Biochemist: The target is a RelE-family toxin from a Lactobacillales toxin-antitoxin system: MEKPEFETYKRPNGHDEFDEWLQQLPIKDRAKLLQVITDTQDQGLLVAQRMTWVKKIASAKNVYELRSKVSSNIQRALYFHVKGPNVAVKFN

The starting binder is a nanobody, numbered sequentially along its chain: QVQLVESGGGLVQAGGSLRLSCAASGFTFDFNAMAWYRQAPGKEREWVAAIDPDGDDTKYADSVKGRFTISRDNAKNTVYLQMNSLKPEDTAVYYCYVRRGGDYWGQGTQVTVSA

Where do they meet?

Structural biologist: The site spans the toxin's helical residues Lys32, Gln35, Asp39, Gln43, Arg50 and Met51, loop residues Thr52, Trp53 and Ser71, and strand residues Arg67, Lys69 and Val70. Every structure and outcome is computed, with nothing measured in a lab. Substitutions are always in the nanobody, and the residues they touch are the toxin's.

Biochemist: What about phenylalanine 31 to arginine, alanine 33 to leucine and tyrosine 97 to glutamate?

Structural biologist: In CDR1, Phe31 rests on Val70 and Ser71, its backbone hydrogen-bonded to Lys32, while Ala33 grazes Met51, Thr52 and Trp53. Tyr97 in CDR3 lies against Met51. Predicted binding is far weaker, with no reliable pose. Putting charges against hydrophobic partners may be costly.

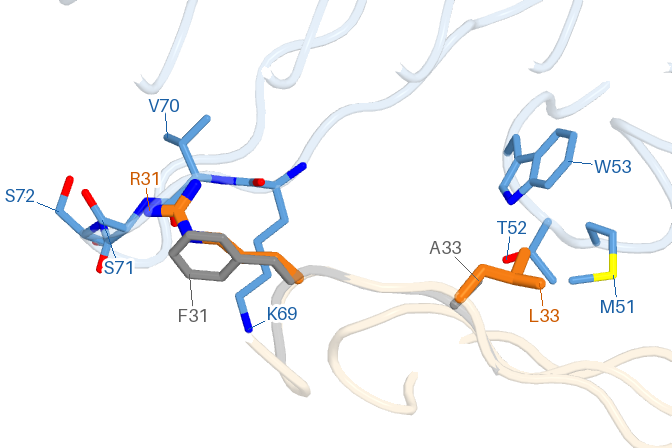
Arg31 and Leu33 overlaid on the starting pose near toxin Val70 and Met51, with old side chains gray, new ones orange and toxin residues blue. Dashes in these pictures mark polar contacts in a single prediction; the discussion ignores those that don't recur across predictions.

Biochemist: And aspartate 52 to glutamine with arginine 99 to lysine?

Structural biologist: Asp52 in CDR2 brushes Thr52. Arg99 in CDR3 lies against Asp39, Gln43 and Trp53, forming salt bridges with Asp39 and Asp42. The modelled interaction gets weaker. Gln52 hydrogen-bonds to Thr52, but Lys99 loses the Asp39 bridge, perhaps because its tip is narrower than arginine's.

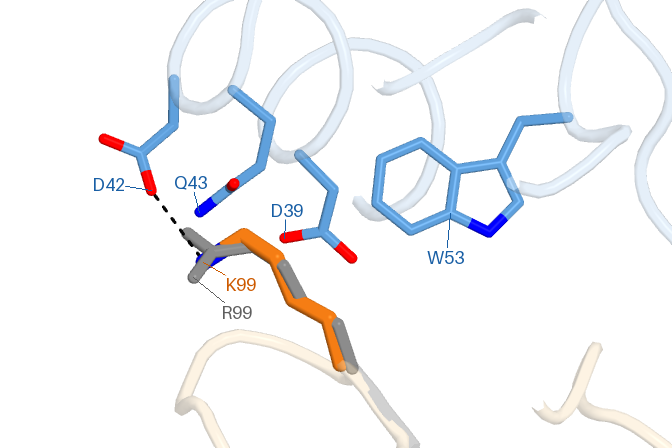
Arginine 99 to lysine, beside toxin Asp39, Asp42 and Trp53.

Biochemist: Aspartate 30 to proline, alanine 50 to tyrosine and arginine 99 to isoleucine?

Structural biologist: Asp30's backbone hydrogen-bonds to Lys69, Ala50 in CDR2 touches Met51, and Arg99 pairs with the aspartates. This variant is predicted to bind much worse and finds no dependable placement. Proline could distort CDR1, or tyrosine could crowd Met51.

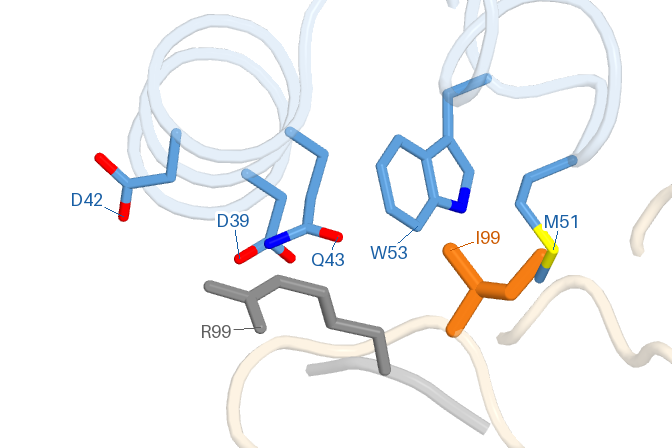
Ile99 overlaid on the starting pose, near toxin Asp39 and Trp53.

Biochemist: Phenylalanine 31 to tryptophan with alanine 50 to leucine?

Structural biologist: These sit against Val70 and Met51, respectively. Predicted binding is sharply reduced, and the complex is uncertain. Both replacements are hydrophobic but larger, so space may be limiting.

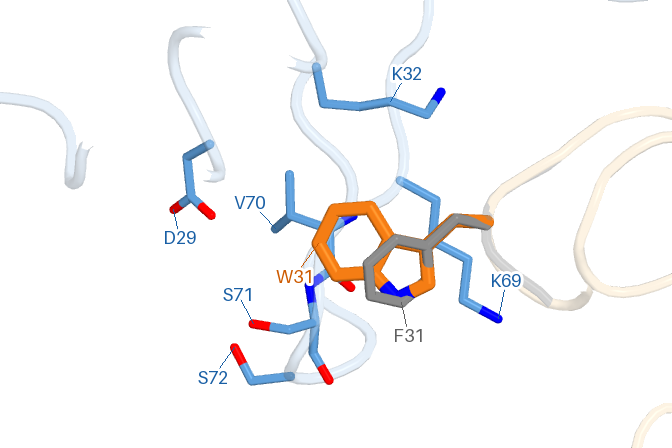
Trp31 overlaid on the starting pose, near toxin Lys32, Val70 and Ser71.

Biochemist: Phenylalanine 31 to asparagine, asparagine 32 to leucine and alanine 50 to proline?

Structural biologist: Phe31 covers Val70 and Ser71, Asn32 skims Lys32 and Gln35, and Ala50 meets Met51. The modelled interaction gets much weaker. Asn31 hydrogen-bonds to Ser71's backbone and Pro50 touches Arg50, Met51 and Thr52, but nanobody Gly101 loses its backbone bond to Asp39. The new contacts may not make up for that or the missing ring.

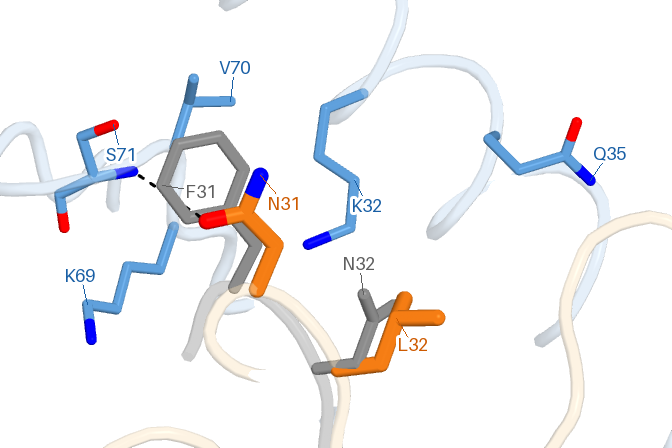
Asn31 and Leu32, beside toxin Lys32, Val70 and Ser71.

Biochemist: How about alanine 50 to arginine with aspartate 52 to serine?

Structural biologist: Ala50 contacts Met51, and Asp52 only just reaches Thr52. Predicted binding is weaker. The nanobody sits differently, and neither new residue holds a steady contact. A long, charged side chain probably fits poorly against Met51.

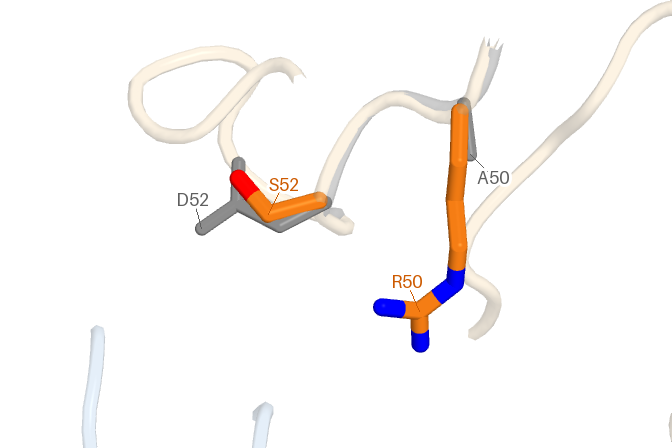
Arg50 and Ser52, with the old binder overlaid on the new pose and no toxin residue close enough to draw.

Biochemist: Alanine 35 to arginine with aspartate 52 to glutamate?

Structural biologist: Ala35 in CDR1 also borders Met51, while Asp52 is at Thr52's edge. Predicted binding is greatly reduced, leaving no trustworthy pose. Arginine may take up room the methionine needs.

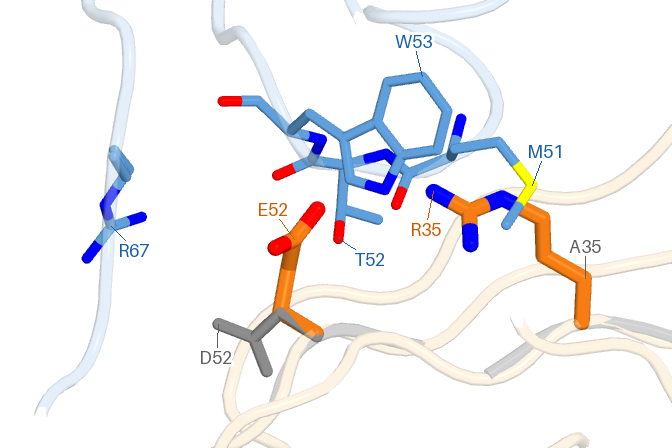
Arg35 and Glu52 overlaid on the starting pose, near toxin Met51 and Thr52.

Biochemist: Alanine 35 to serine, isoleucine 51 to leucine and arginine 99 to lysine?

Structural biologist: Ala35 touches Met51, Ile51 in CDR2 grazes Thr52, and Arg99 bridges to Asp39 and Asp42. The design is predicted to bind far worse, without a settled pose. Conservative as these substitutions look, a hydroxyl beside Met51 might compound the change at 99.

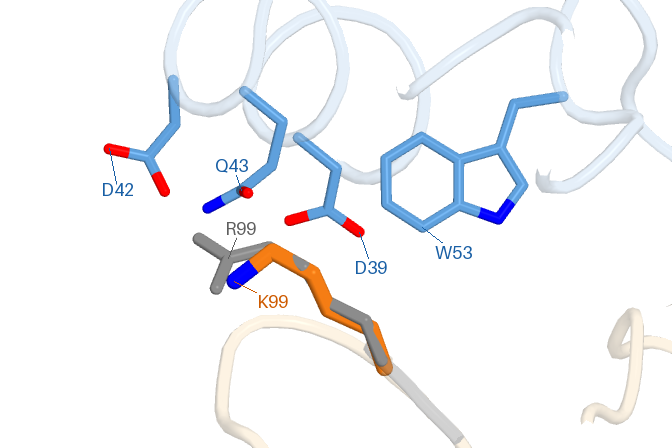
Arginine 99 to lysine, near toxin Asp39, Asp42 and Gln43.

Biochemist: Aspartate 30 to phenylalanine, asparagine 32 to aspartate and arginine 99 to isoleucine?

Structural biologist: Asp30's backbone holds Lys69, Asn32 lightly touches Lys32 and Gln35, and Arg99 engages the aspartates. The modelled interaction weakens. Phe30 rests on Ser71, and Asp32 forms a salt bridge with Lys32. Ile99 keeps arginine's packing but cannot pair with an acid, which may outweigh those gains.

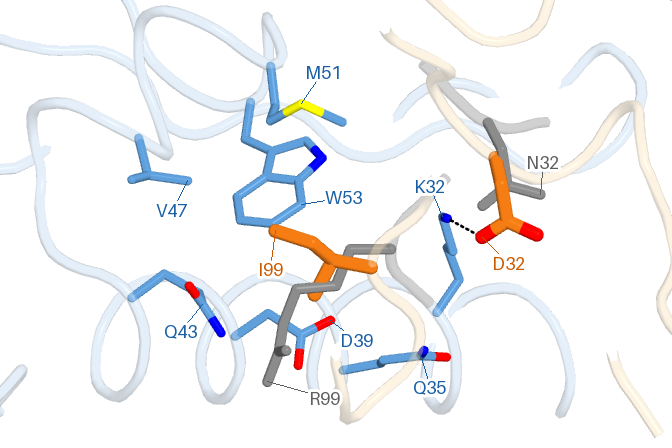
Ile99 and Asp32, with toxin Asp39, Trp53 and Lys32.

Biochemist: Asparagine 32 to tyrosine with aspartate 54 to asparagine?

Structural biologist: Asn32 skims Lys32 and Gln35, and Asp54 in CDR2 forms a salt bridge with Lys69. Predicted binding is much weaker, and no convincing complex emerges. Either the lost charge or the added bulk could be responsible.

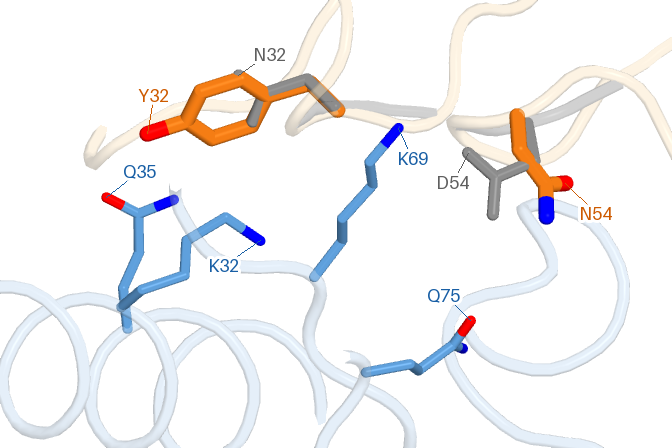
Asn54 and Tyr32 overlaid on the starting pose, near toxin Lys69 and Lys32.

Biochemist: Aspartate 54 to glutamate with arginine 100 to phenylalanine?

Structural biologist: Asp54 pairs with Lys69, while Arg100 in CDR3 brushes Gln35 and Asp39. Predicted binding is essentially unchanged, so the starting design stays. Glu54 scarcely reaches Lys69, and Phe100 only grazes Gln35. New hydrogen bonds from nanobody Asn32 to Lys32 and Gln35 may offset the loosening around Lys69.

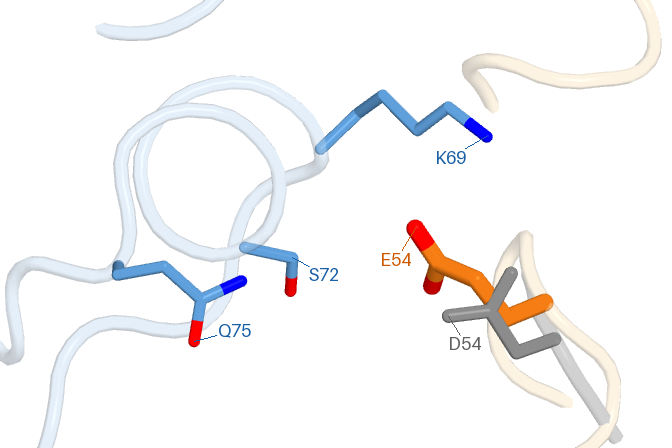
Aspartate 54 to glutamate, near toxin Lys69.

Biochemist: Alanine 33 to isoleucine, arginine 100 to threonine and glycine 101 to proline?

Structural biologist: Ala33 just reaches Met51, Thr52 and Trp53, Arg100 skims Gln35 and Asp39, and Gly101's backbone hydrogen-bonds to Asp39. The modelled interaction gets far weaker, with no reliable placement. Proline has no backbone NH to offer Asp39, and isoleucine may be too bulky.

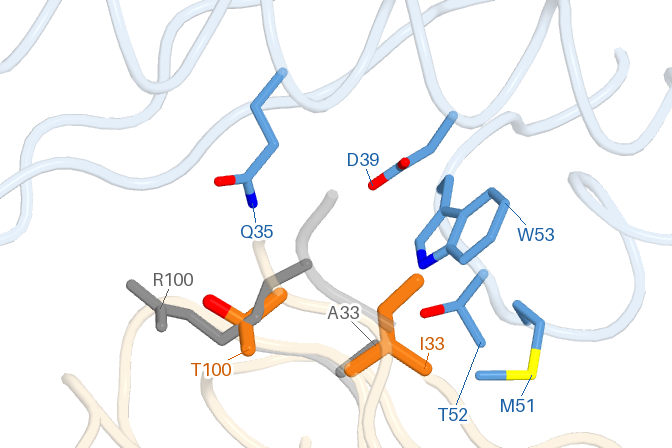
Ile33 and Thr100 overlaid on the starting pose, near toxin Met51 and Asp39.

Biochemist: Phenylalanine 31 to tyrosine, isoleucine 51 to leucine and aspartate 52 to asparagine?

Structural biologist: Phe31 lies on Val70 and Ser71, and the other two graze Thr52. Predicted binding is improved, making this the current lead. Tyr31 keeps the ring's contacts and adds a hydrogen bond to Val70's backbone. Asn52's backbone bonds to Thr52, which Leu51 still only brushes. Adding polar contacts while preserving shape plausibly helps.

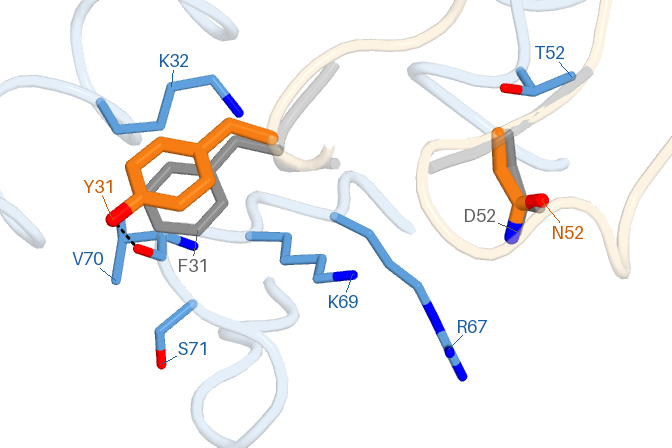
Tyr31 and Asn52, with toxin Val70, Ser71 and Thr52.

Biochemist: From that lead, tyrosine 31 to leucine, proline 53 to tyrosine and tyrosine 97 to methionine?

Structural biologist: Tyr31 engages Val70 and Ser71, Pro53 in CDR2 rests on Lys69, and Tyr97 on Met51. This is predicted to bind much worse. Met97 retains Met51 and Tyr53 spreads along Arg67, Ser68 and Lys69, but Leu31 trades Val70 and Ser71 for Lys69. Nanobody Gly101 also releases Asp39, suggesting a wider disturbance.

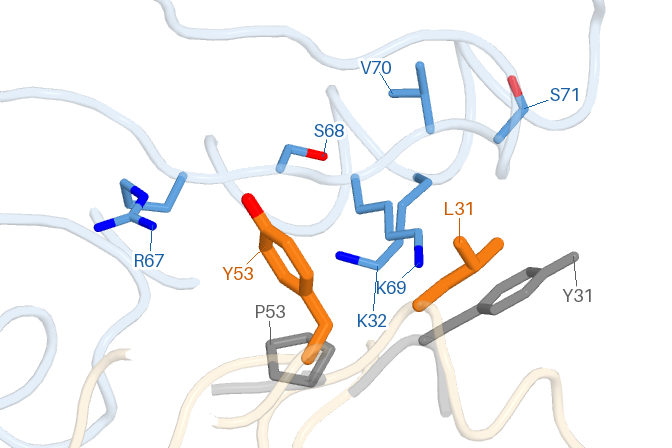
Leu31 and Tyr53, beside toxin Arg67, Lys69 and Val70.

Biochemist: Tyrosine 31 to phenylalanine with leucine 51 to isoleucine, restoring the originals?

Structural biologist: Tyr31 hydrogen-bonds to Val70's backbone, and Leu51 skims Thr52. Predicted binding is reduced. Phe31 still packs but lacks that bond, while Ile51 stays marginal. Asn52 alone therefore falls short of the lead, and tyrosine's hydroxyl may be the difference, though Leu51 could contribute.

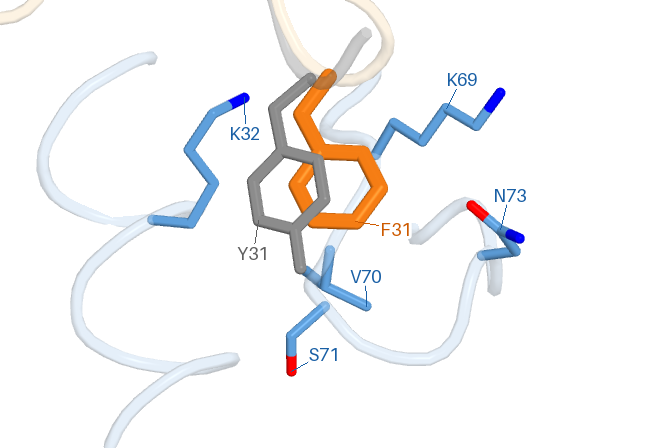
Tyrosine 31 to phenylalanine, near toxin Lys69, Val70 and Ser71.

Biochemist: Arginine 99 to tyrosine with arginine 100 to isoleucine?

Structural biologist: Arg99 sits among Asp39, Asp42, Gln43 and Trp53, with Arg100 at the fringe by Gln35. Predicted binding is far weaker, and the pose is unresolved. Tyrosine may fit poorly, or CDR3 may lose too much positive charge beside the aspartates.

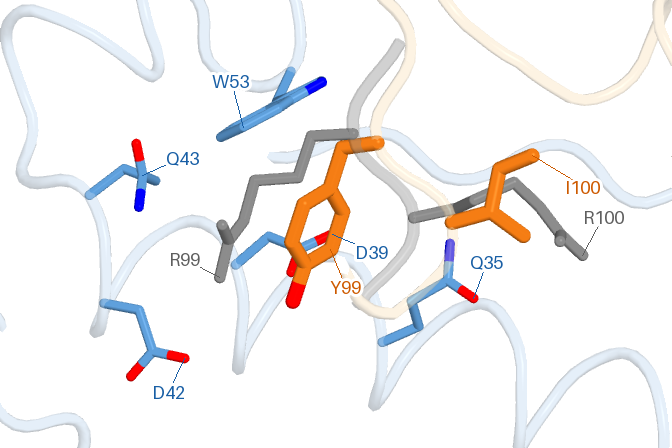
Tyr99 and Ile100 overlaid on the lead's pose, near toxin Asp39 and Trp53.

Biochemist: Aspartate 57 to glutamate with arginine 99 to histidine?

Structural biologist: Asp57 in CDR2 touches Thr52, and Arg99 bridges to Asp39 and Asp42. The modelled interaction gets stronger, and this becomes the current lead. The longer Glu57 keeps Thr52 and forms a salt bridge with Arg67. His99 gives up arginine's bridges but hydrogen-bonds to Asp39 and still packs against Gln43 and Trp53. A compact polar ring may suit this spot, although the substitutions' effects cannot be separated.

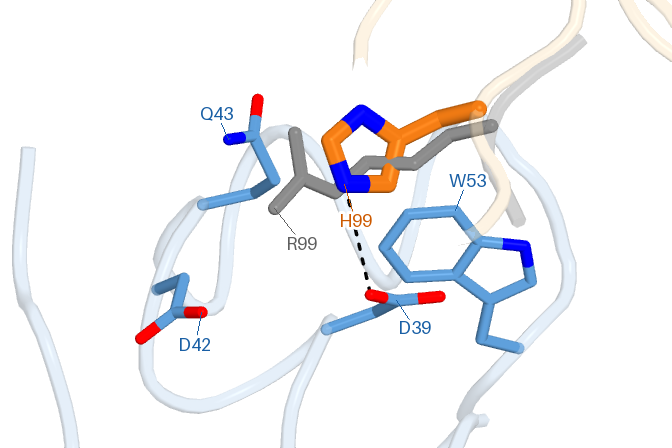
Arginine 99 to histidine, among toxin Asp39, Gln43 and Trp53.

Biochemist: On that design, tyrosine 31 to arginine, alanine 33 to proline and lysine 59 to tyrosine?

Structural biologist: Tyr31 rests on Val70 and Ser71, Ala33 now contacts Met51, and Lys59 in CDR2 grazes Gln49, Arg50 and Thr52. Predicted binding is greatly reduced, with no credible pose. Arginine may be repelled by the toxin's nearby lysines, and proline may strain CDR1.

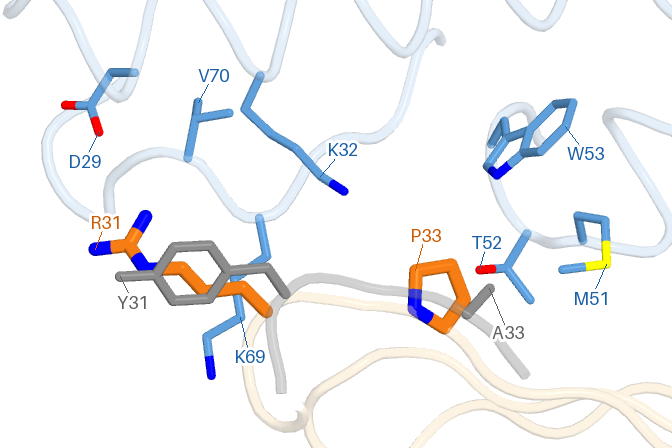
Arg31 and Pro33 overlaid on the lead's pose, near toxin Lys32, Val70 and Met51.

Biochemist: Which design comes out best?

Structural biologist: The one carrying Tyr31, Leu51, Asn52, Glu57 and His99. It has a confidently modelled interface and is predicted to bind far better than the start.

Its sequence is: QVQLVESGGGLVQAGGSLRLSCAASGFTFDYNAMAWYRQAPGKEREWVAALNPDGDETKYADSVKGRFTISRDNAKNTVYLQMNSLKPEDTAVYYCYVHRGGDYWGQGTQVTVSA

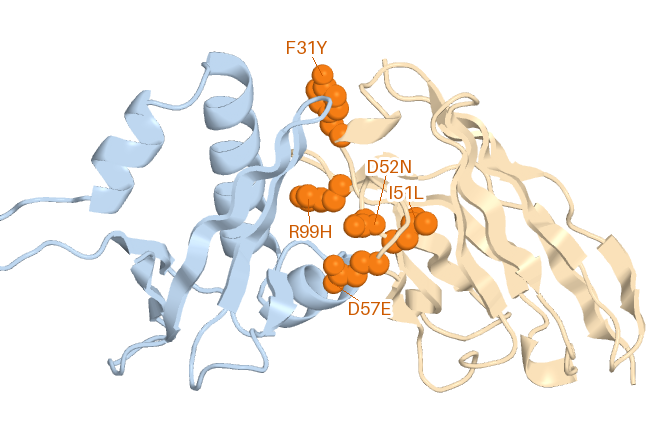
The final complex, with the toxin pale blue, the nanobody pale orange and side chains that differ from the start as orange spheres.

Biochemist: So what does this target want?

Structural biologist: The predictions favor tyrosine at nanobody position 31, against Val70 and Ser71, though its hydrogen bond to Val70 is absent from the final model. Around the toxin's Met51, they favor small alanines at 33, 35 and 50, alongside Tyr97, with framework Trp47 against Arg50.

In CDR2, Asn52 meets Thr52, while acidic Asp54 and Glu57 complement Lys69 and Arg67. In CDR3, they favor histidine at 99, which both packs on Trp53 and bonds to Asp39, and glycine at 101 for its backbone bond.

They argue against bulk or charge around Met51, non-aromatic residues or tryptophan at 31, lysine, isoleucine or tyrosine at 99, and new prolines at the interface. Since the substitutions always come in groups, each preference remains an inference.